The target is a protein-tyrosine-phosphatase from Entamoeba: MKSQTLDIKSITPRCESFRSSFSPFSDVEISLPPKICKTPEPWTMMKNRHRRLTLDEFCLSPNSPDVISYDESQRVCDTVLPSEPTLIGVRTIDLSTLKQVIKDHVYVEIIDCRYPYEYNAGHIKGALNLWNEDLLLNHFPIEKDLPQSPSILLFYCEFSGTRAPALARHFRRTDQHSCNPYLIYKEVYLIDKGLCEVFEHYNEICEGEYIEMNDERFVVQKKECSRIVAYIRKGRQVSSPRHSNITPLSLSANSI

The starting design is a 63-residue minibinder: MKSEKLEKITKIMEEEFKNGKEFHFPLGGLDNEEIDELEDELDELDKVEYKYQKALRELRKKQ

Predicted complex (target, then binder):
């Protein structure tokens, strides 16, 4: 198992050729710690609903930042989509689950983690282009005392193997390490095999055209996006206790 | 020059490609410490993923 609020629209298509070489915690969790819900004054109505709380009430450890460590036999049916676990603490859903989620759920947010030139050409309808950590956290804030979101967040990139996992991992870790006793965004998933799969086999939910990350026309834009992502990650990395051994401002200035 | 961990991932993807397997590997198969070690090389990892994913999909179109 980490933005660029600066400028998400400053891209212009250009051609390039690199391909000649080879050729672009919470102690309160889940469905909620019932005890925490008892405190708010107008929340008494919710307490009567019932109890799907057997294990949720006793969830506490904040020590699994990279994997949501829970008893899957006891929780999967209550709070998560049909999905497969990963080591980064974010589960994956397949195409059949994607089709069902879009049909069945009201609060679905689809997050396209590809670079703007890819997104602008075509994407899953209604997807937000949140291709770096700053954009992501600006749109889905993680702050003290925010209520748990009802949203199901679905992350994808071209193949969902690198860009989306990196962002989803950072997002989940940020949430896990926040000061809240619960995850604000409990339902976070990767769309397995990415847009490439969806565009080919579920095109009806897509719009526009499919453009690859390494399209020759966009080499300059890809390079710019990669620099922005790297700059943002270095800023976060030097702020981290594990990676702080260099003057942050000096490195940030050099990364851009 | 690629790090040893990037080289390892590259070899695993190459083997999966040769065996006709689907690629679940890059970050989905690594833990957080391993990903932290690759953070400066994620762009290069993405290029490796692109190469083999594209090759696999082209082969599938011809079947």
């Amino acid at each position: 198992m980490k933005s660029q609020t600066l400028d998400i629209k400053s891209i212009t298509p250009r051609c390039e050729s690199f391909r000649s070489s080879f050729s672009p915690f919470s102690d309160v969790e889940i469905s909620l710690p019932p005890k925490i819900c008892k405190t708010p004054e107008p929340w008494t109505m919710m307490k009567n609903r019932h109890r799907r709380l057997t294990l949720d009430e006793f969830c506490l450890s904040p020590n699994s930042p990279d994997v949501i460590s829970y008893d899957e036999s006891q929780r999967v049916c209550d709070t998560v989509l049909p999905s497969e676990p990963t080591l980064i603490g974010v589960r994956t859903i397949d195409l059949s689950t994607l089709k069902q989620v879009i049909k069945d759920h009201v609060y679905v947010e689809i997050i396209d983690c590809r670079y703007p030139y890819e997104y602008n050409a075509g994407h899953i309808k209604g997807a937000l282009n949140l291709w770096n950590e700053d954009l992501l956290l600006n749109h889905f804030p993680i702050e003290k005392d925010l209520p748990q979101s009802p949203s199901i967040l679905l992350f994808y990139c071209e193949f969902s193997g690198t860009r989306a996992p990196a962002l989803a991992r950072h997002f989940r870790r940020t949430d896990q390490h926040s000061c809240n006793p619960y995850l604000i965004y409990k339902e976070v998933y990767l769309i397995d095999k990415g847009l490439c799969e969806v565009f080919e086999h579920y095109n009806e939910i897509c719009e526009g055209e499919y453009i690859e990350m390494n399209d020759e026309r966009f080499v300059v834009q890809k390079k710019e996006c990669s620099r922005i992502v790297a700059y943002i990650r270095k800023g976060r990395q030097v702020s981290s206790p594990r990676h702080s051994n260099i003057t942050p401002l000096s490195l940030s200035a050099n990364s851009i | 020059m690629k790090s040893e961990k990037l080289e390892k991932i590259t070899k695993i993807m190459e083997e999966e490609f040769k065996n006709g397997k689907e690629f679940h590997f890059p970050l989905g198969g690594l833990d957080n410490e391993e990903i932290d070690e690759l953070e400066d090389e994620l762009d290069e990892l993405d290029k490796v993923e692109y190469k083999y994913q594209k090759a696999l999909r082209e082969l599938r179109k011809k079947q």

The site includes the target's Phe159–Thr162 loop, the following helix bearing Arg163, Arg169 and Arg173, and a loop around Glu212. The binder meets it with its second and third helices and the loop after its first. All structures and binding outcomes here come from computation rather than experiment.

## Variant 1

Q: What does Asn32Met, in helix 2, do to the starting design?

A: It is predicted to impair binding. Binder Asn32 hydrogen-bonds to target Arg169 and rests against Arg173. Methionine lacks the amide for that side-chain bond, which may explain why the variant cannot be placed reliably. The start remains the running best.

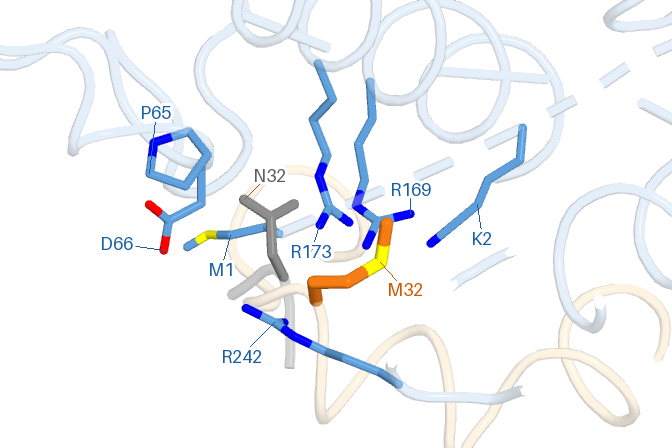
Asn32Met near target Arg169 and Arg173, with the old side chain gray, the new one orange and target residues blue. These views use one predicted model apiece and draw its polar contacts as dashes; only those that persist from model to model count as bonds in the text.

## Variant 2

Q: How does the loop edit Gly29Asn fare?

A: The variant is predicted to bind better and becomes the running best. Either residue only grazes target Leu87, but the binder shifts: its Glu39 gains a salt bridge to target Arg169 and a hydrogen bond to Gln237, while its Lys47 escapes the like charge of target Lys222. The benefit seems indirect.

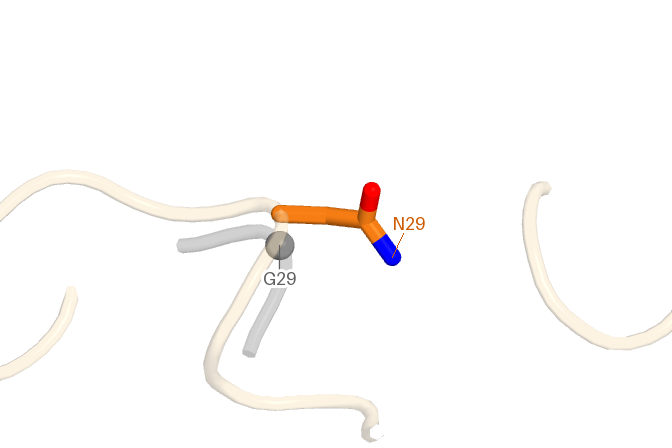
Gly29Asn in close-up.

## Variant 3

Q: What follows from Phe25Met in the same loop?

A: Binding is predicted to be far worse, so Phe25 stays. Its ring lies against target Thr86, Thr92, Gly161, Pro165 and Leu190, whereas methionine yields no dependable pose. This design may need the ring to seat its loop.

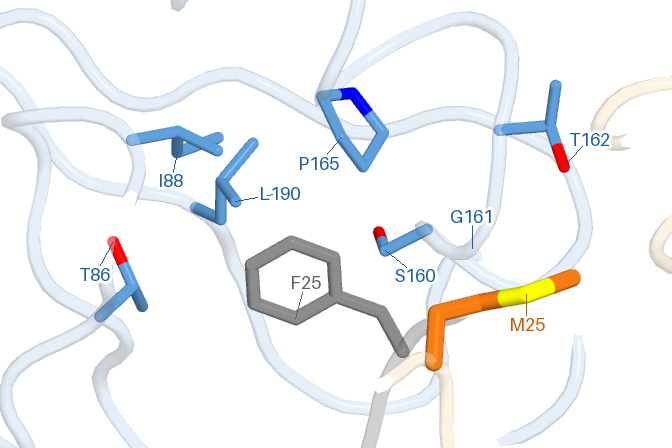
Phe25Met near target Thr86, Pro165 and Leu190.

## Variant 4

Q: What is the effect of Asp31Pro, just before helix 2?

A: It is predicted to improve binding and is kept. Aspartate only brushes target Leu87; proline settles against it, although binder Leu45 loses contact with target Thr162. A rigid, nonpolar ring plausibly suits a leucine neighbour better than a carboxylate does.

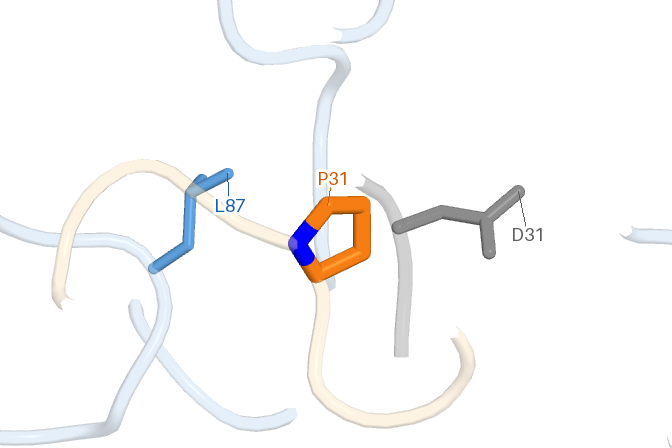
Asp31Pro beside target Leu87.

## Variant 5

Q: How does Lys5Thr, in helix 1, compare?

A: This variant is predicted to bind far worse and is dropped. Binder Lys5 has no persistent target contact, yet with threonine the binder's placement becomes uncertain. The contacts do not explain this.

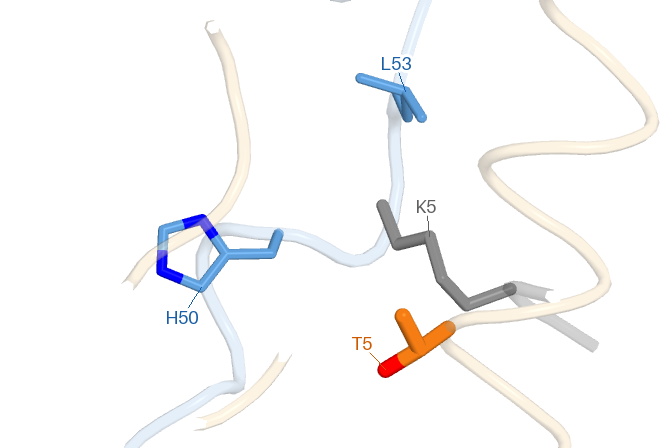
Lys5Thr with target His50 and Leu53.

## Variant 6

Q: What happens when Lys5Trp accompanies the loop edit Gly28Met?

A: The pair is predicted to impair binding, and neither is kept. Position 5 stays without lasting contact. In a shifted pose, binder Met28 retains glycine's backbone hydrogen bond to target Leu87 and adds packing against Thr86, Ile88, Thr92 and Leu190. Those additions do not explain the decline, and neither edit can be blamed alone.

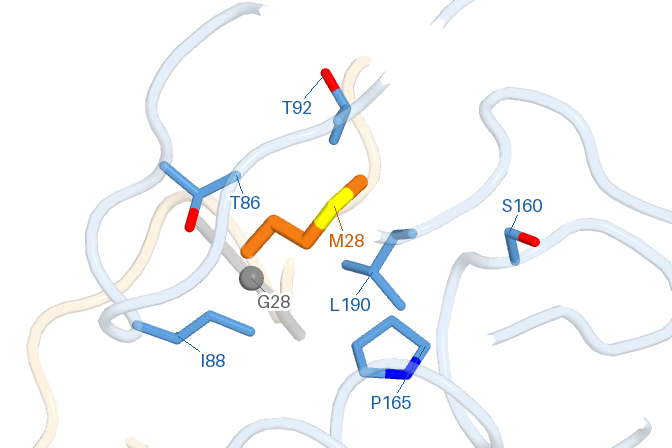
Gly28Met among target Thr86, Ile88, Thr92 and Leu190.

## Variant 7

Q: What does Asn29Phe do in the loop?

A: Predicted binding is about the same, so Asn29 stays. Both residues merely skim target Leu87. As the pose moves, binder His24 gains a hydrogen bond to target Asp192, while binder Gly28 loses its bond to Leu87. Perhaps replacing flexible glycine at position 29 matters more than which side chain replaces it.

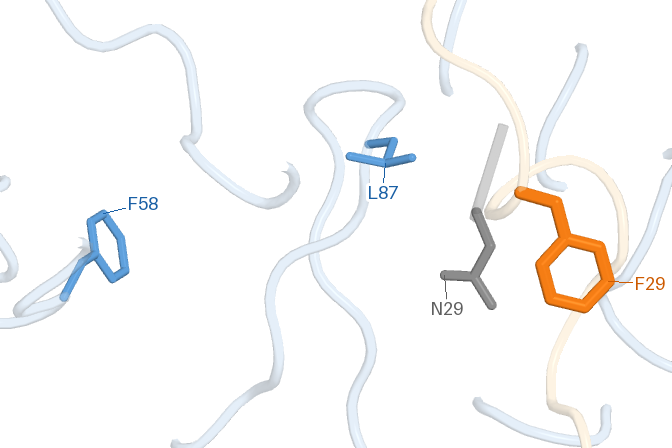
Asn29Phe near target Phe58 and Leu87.

## Variant 8

Q: How does helix 2 take Asn32Tyr?

A: The edit is predicted to impair binding greatly and is discarded. Tyrosine lies against target Arg169 and Arg173 in an altered pose, but asparagine's hydrogen bond to Arg169 is gone. Bulk apparently cannot replace a short, well-placed polar group.

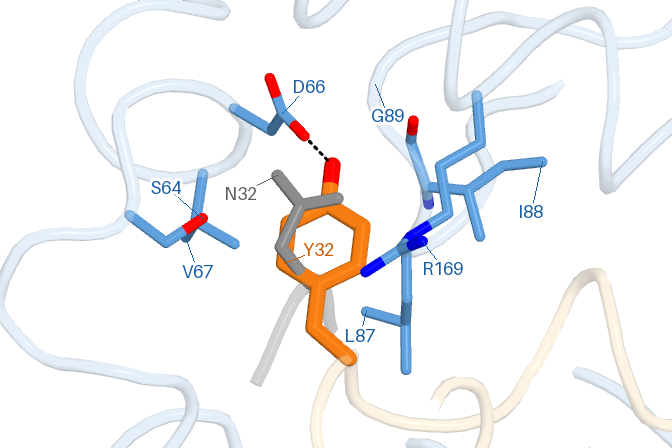
Asn32Tyr near target Leu87, Ile88 and Arg169.

## Variant 9

Q: What comes of Asn19Glu in helix 1?

A: The variant is predicted to bind better, making it the running best. Neither residue touches the target consistently, so the contacts leave the gain unexplained.

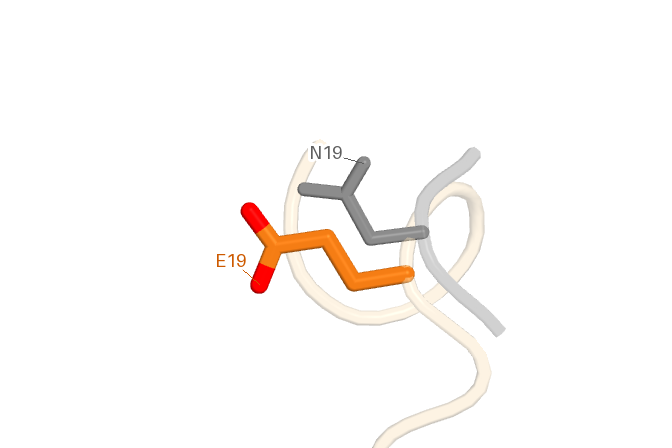
Asn19Glu in close-up.

## Variant 10

Q: What about Asp40Phe, between helices 2 and 3?

A: Worse binding is predicted, and Asp40 stays. Phenylalanine presses on target Lys234 and Gln237, which aspartate scarcely reaches. However, binder Glu39 loses its salt bridge to target Arg169, and binder Leu42 leaves target Arg233. An acid probably suits these basic surroundings better.

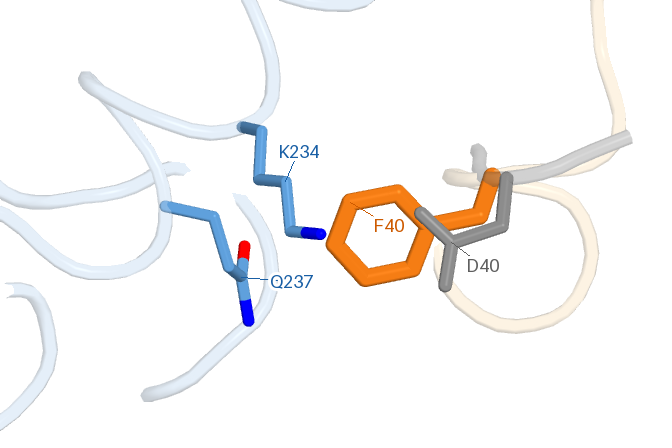
Asp40Phe beside target Lys234 and Gln237.

## Variant 11

Q: What does Phe25Met do to the present running best?

A: It is predicted to leave binding essentially unchanged and is not adopted. Binder Phe25 now lacks a stable contact. Methionine reaches target Thr92, Gly161, Pro165 and Leu190, while binder Pro31 loses its packing on target Leu87. The ring is less engaged than when variant 3 removes it, which may make it easier to replace.

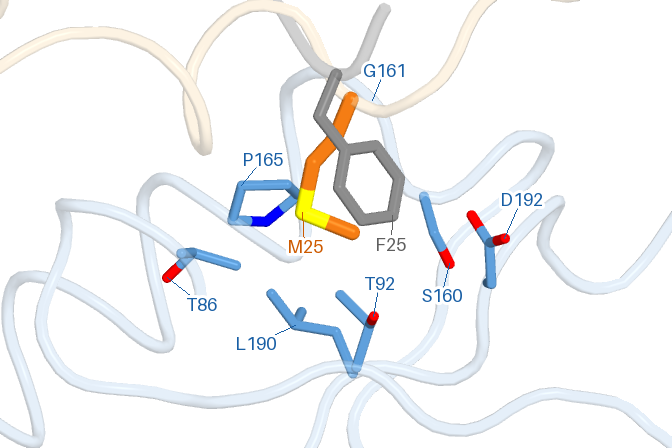
Phe25Met among target Thr92, Gly161, Pro165 and Leu190.

## Variant 12

Q: How do Gly28Arg in the loop and Glu34Leu in helix 2 fare together?

A: They are predicted to improve binding, and both carry forward. Binder Arg28 keeps the backbone bond to target Leu87, lies along Thr86, Ile88 and Thr92, and forms a salt bridge with Asp192, which methionine cannot do. Binder Leu34 meets target Phe58 and Leu60, where glutamate has no lasting contact.

The pose also shifts, bringing binder Lys5 onto that hydrophobic pair. Charge pairing and nonpolar packing may both help, but their contributions cannot be separated.

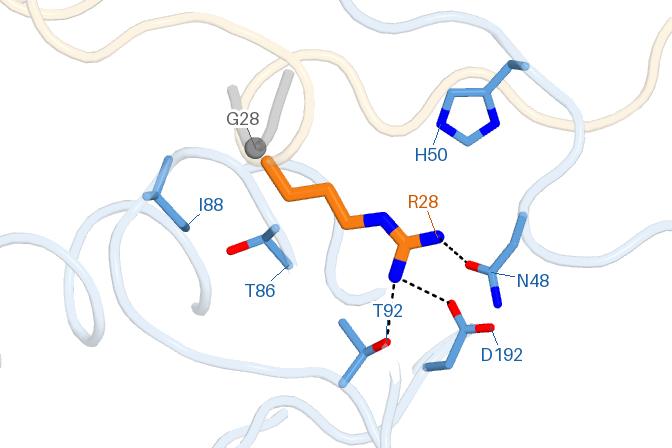
Gly28Arg with target Thr86, Ile88, Thr92 and Asp192.

## Variant 13

Q: What results from Leu42Asn and Leu59Trp, both in helix 3?

A: The variant is predicted to bind worse and is set aside. Binder Asn42 gives up most of leucine's contact with target Arg233. Binder Trp59, unlike leucine, touches target Pro33 and hydrogen-bonds to its backbone, but the pose moves and binder Asp46 loses its salt bridge to target Arg163. The losses may outweigh the gains, though either edit could be responsible.

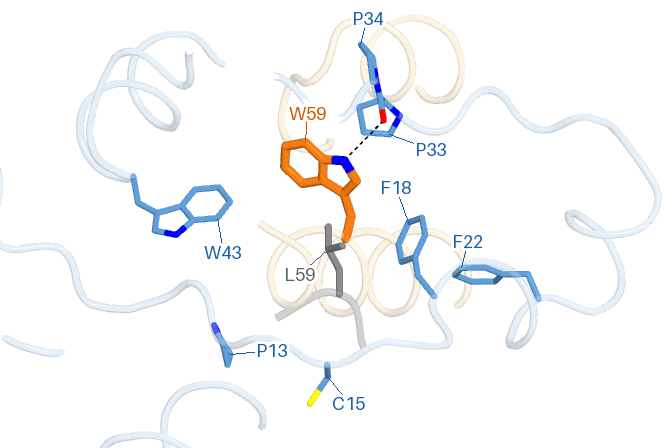
Leu59Trp near target Pro33, Pro34 and Trp43.

## Variant 14

Q: What if the loop edit Glu22Gly is paired with Asn32Met?

A: Far worse binding is predicted, so both are dropped. In the running best, binder Glu22 touches target Met46 and binder Asn32 hydrogen-bonds to target Arg169; the variant has no trustworthy pose. This agrees with variant 1, although the glycine may also contribute.

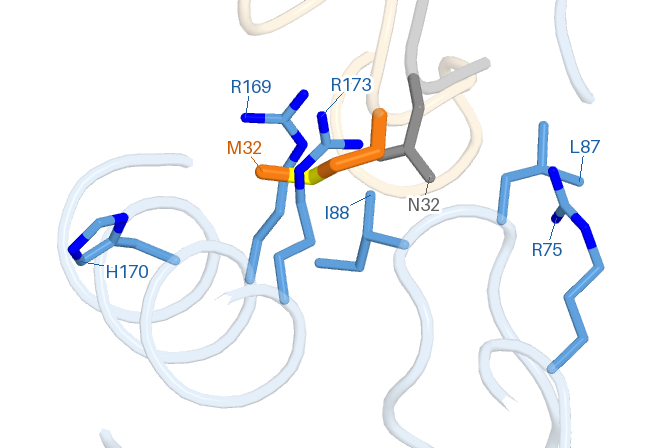
Asn32Met near target Arg169, His170 and Arg173.

## Variant 15

Q: How does Arg60Ile, late in helix 3, compare?

A: Predicted binding holds roughly level, and Arg60 stays. Arginine hardly reaches target Glu197, and isoleucine has no regular partner. Although the pose shifts, this position seems to contribute little.

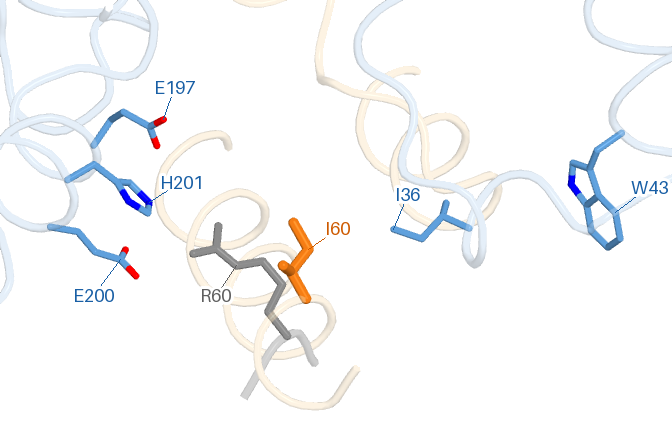
Arg60Ile near target Glu197, Glu200 and His201.

## Variant 16

Q: What do the loop edits Phe25Met and Leu30Ile do together?

A: The variant is predicted to bind better and becomes the running best. Binder residue 25 keeps its backbone bond to target His50 but trades packing on Gly161 and Lys193 for Leu53, which binder residue 30 touches before and after.

In the adjusted pose, binder Ile9 also reaches Leu53, binder Phe23 meets His50, and binder Glu16 bonds to the backbone of target Arg51. A nonpolar cluster around Leu53 may explain the gain, but neither edit is tested alone in this background.

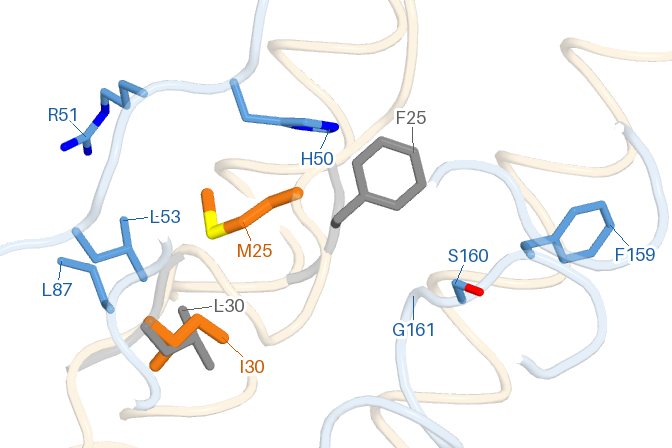
Phe25Met and Leu30Ile with target His50, Arg51 and Leu53.

## Variant 17

Q: What is the effect of Asn32Ala in helix 2?

A: It is predicted to impair binding severely, so Asn32 stays. Alanine preserves the backbone bond to target Arg169 but loses the side-chain bond and the packing on Arg169 and Arg173. The binder shifts, and helix 1 sheds contacts too. Alanine, methionine and tyrosine all lack the side-chain amide, the likely requirement here.

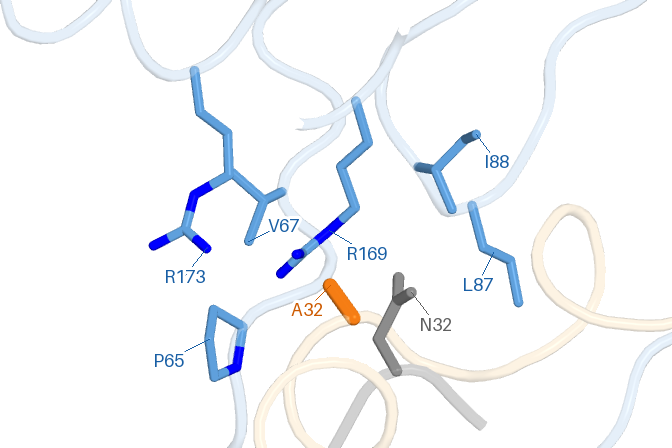
Asn32Ala beside target Arg169 and Arg173.

## The overall best

Variant 16 is the overall best and is predicted to bind far better than the start. It carries Asn19Glu, Phe25Met, Gly28Arg, Gly29Asn, Leu30Ile, Asp31Pro and Glu34Leu.

Its sequence is: MKSEKLEKITKIMEEEFKEGKEFHMPLRNIPNELIDELEDELDELDKVEYKYQKALRELRKKQ

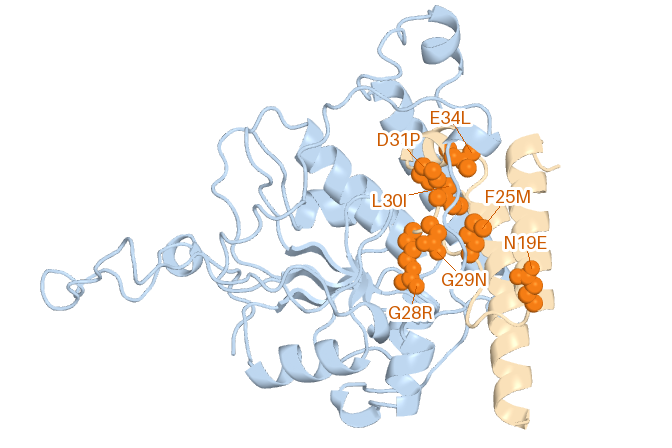
The final complex, with the target pale blue, the binder pale orange and side chains that differ from the start as orange spheres.

## What this target wants

The predictions favor asparagine at binder position 32, hydrogen-bonded to target Arg169, with acids at 36, 39 and 40 facing the target's basic Arg169, Arg173 and Lys234. Along helix 3, the best model places binder Leu42 against target Arg233, binder Asp46 and Glu49 at target Thr162, and binder Tyr50 and Lys54 at target Glu212.

In the binder's loop, they favor a residue other than glycine at 29 and proline at 31. Arg28, reaching target Asp192, is favored jointly with Leu34 on target Phe58 and Leu60. Nonpolar Met25 and Ile30 around target Leu53 are likewise supported as a pair, and the effect of Met25 depends on the surrounding design.

The predictions argue against replacing binder Asn32 or Lys5, putting phenylalanine at 40, or accepting extra packing at the cost of established polar bonds to the target's Arg163 and Arg169.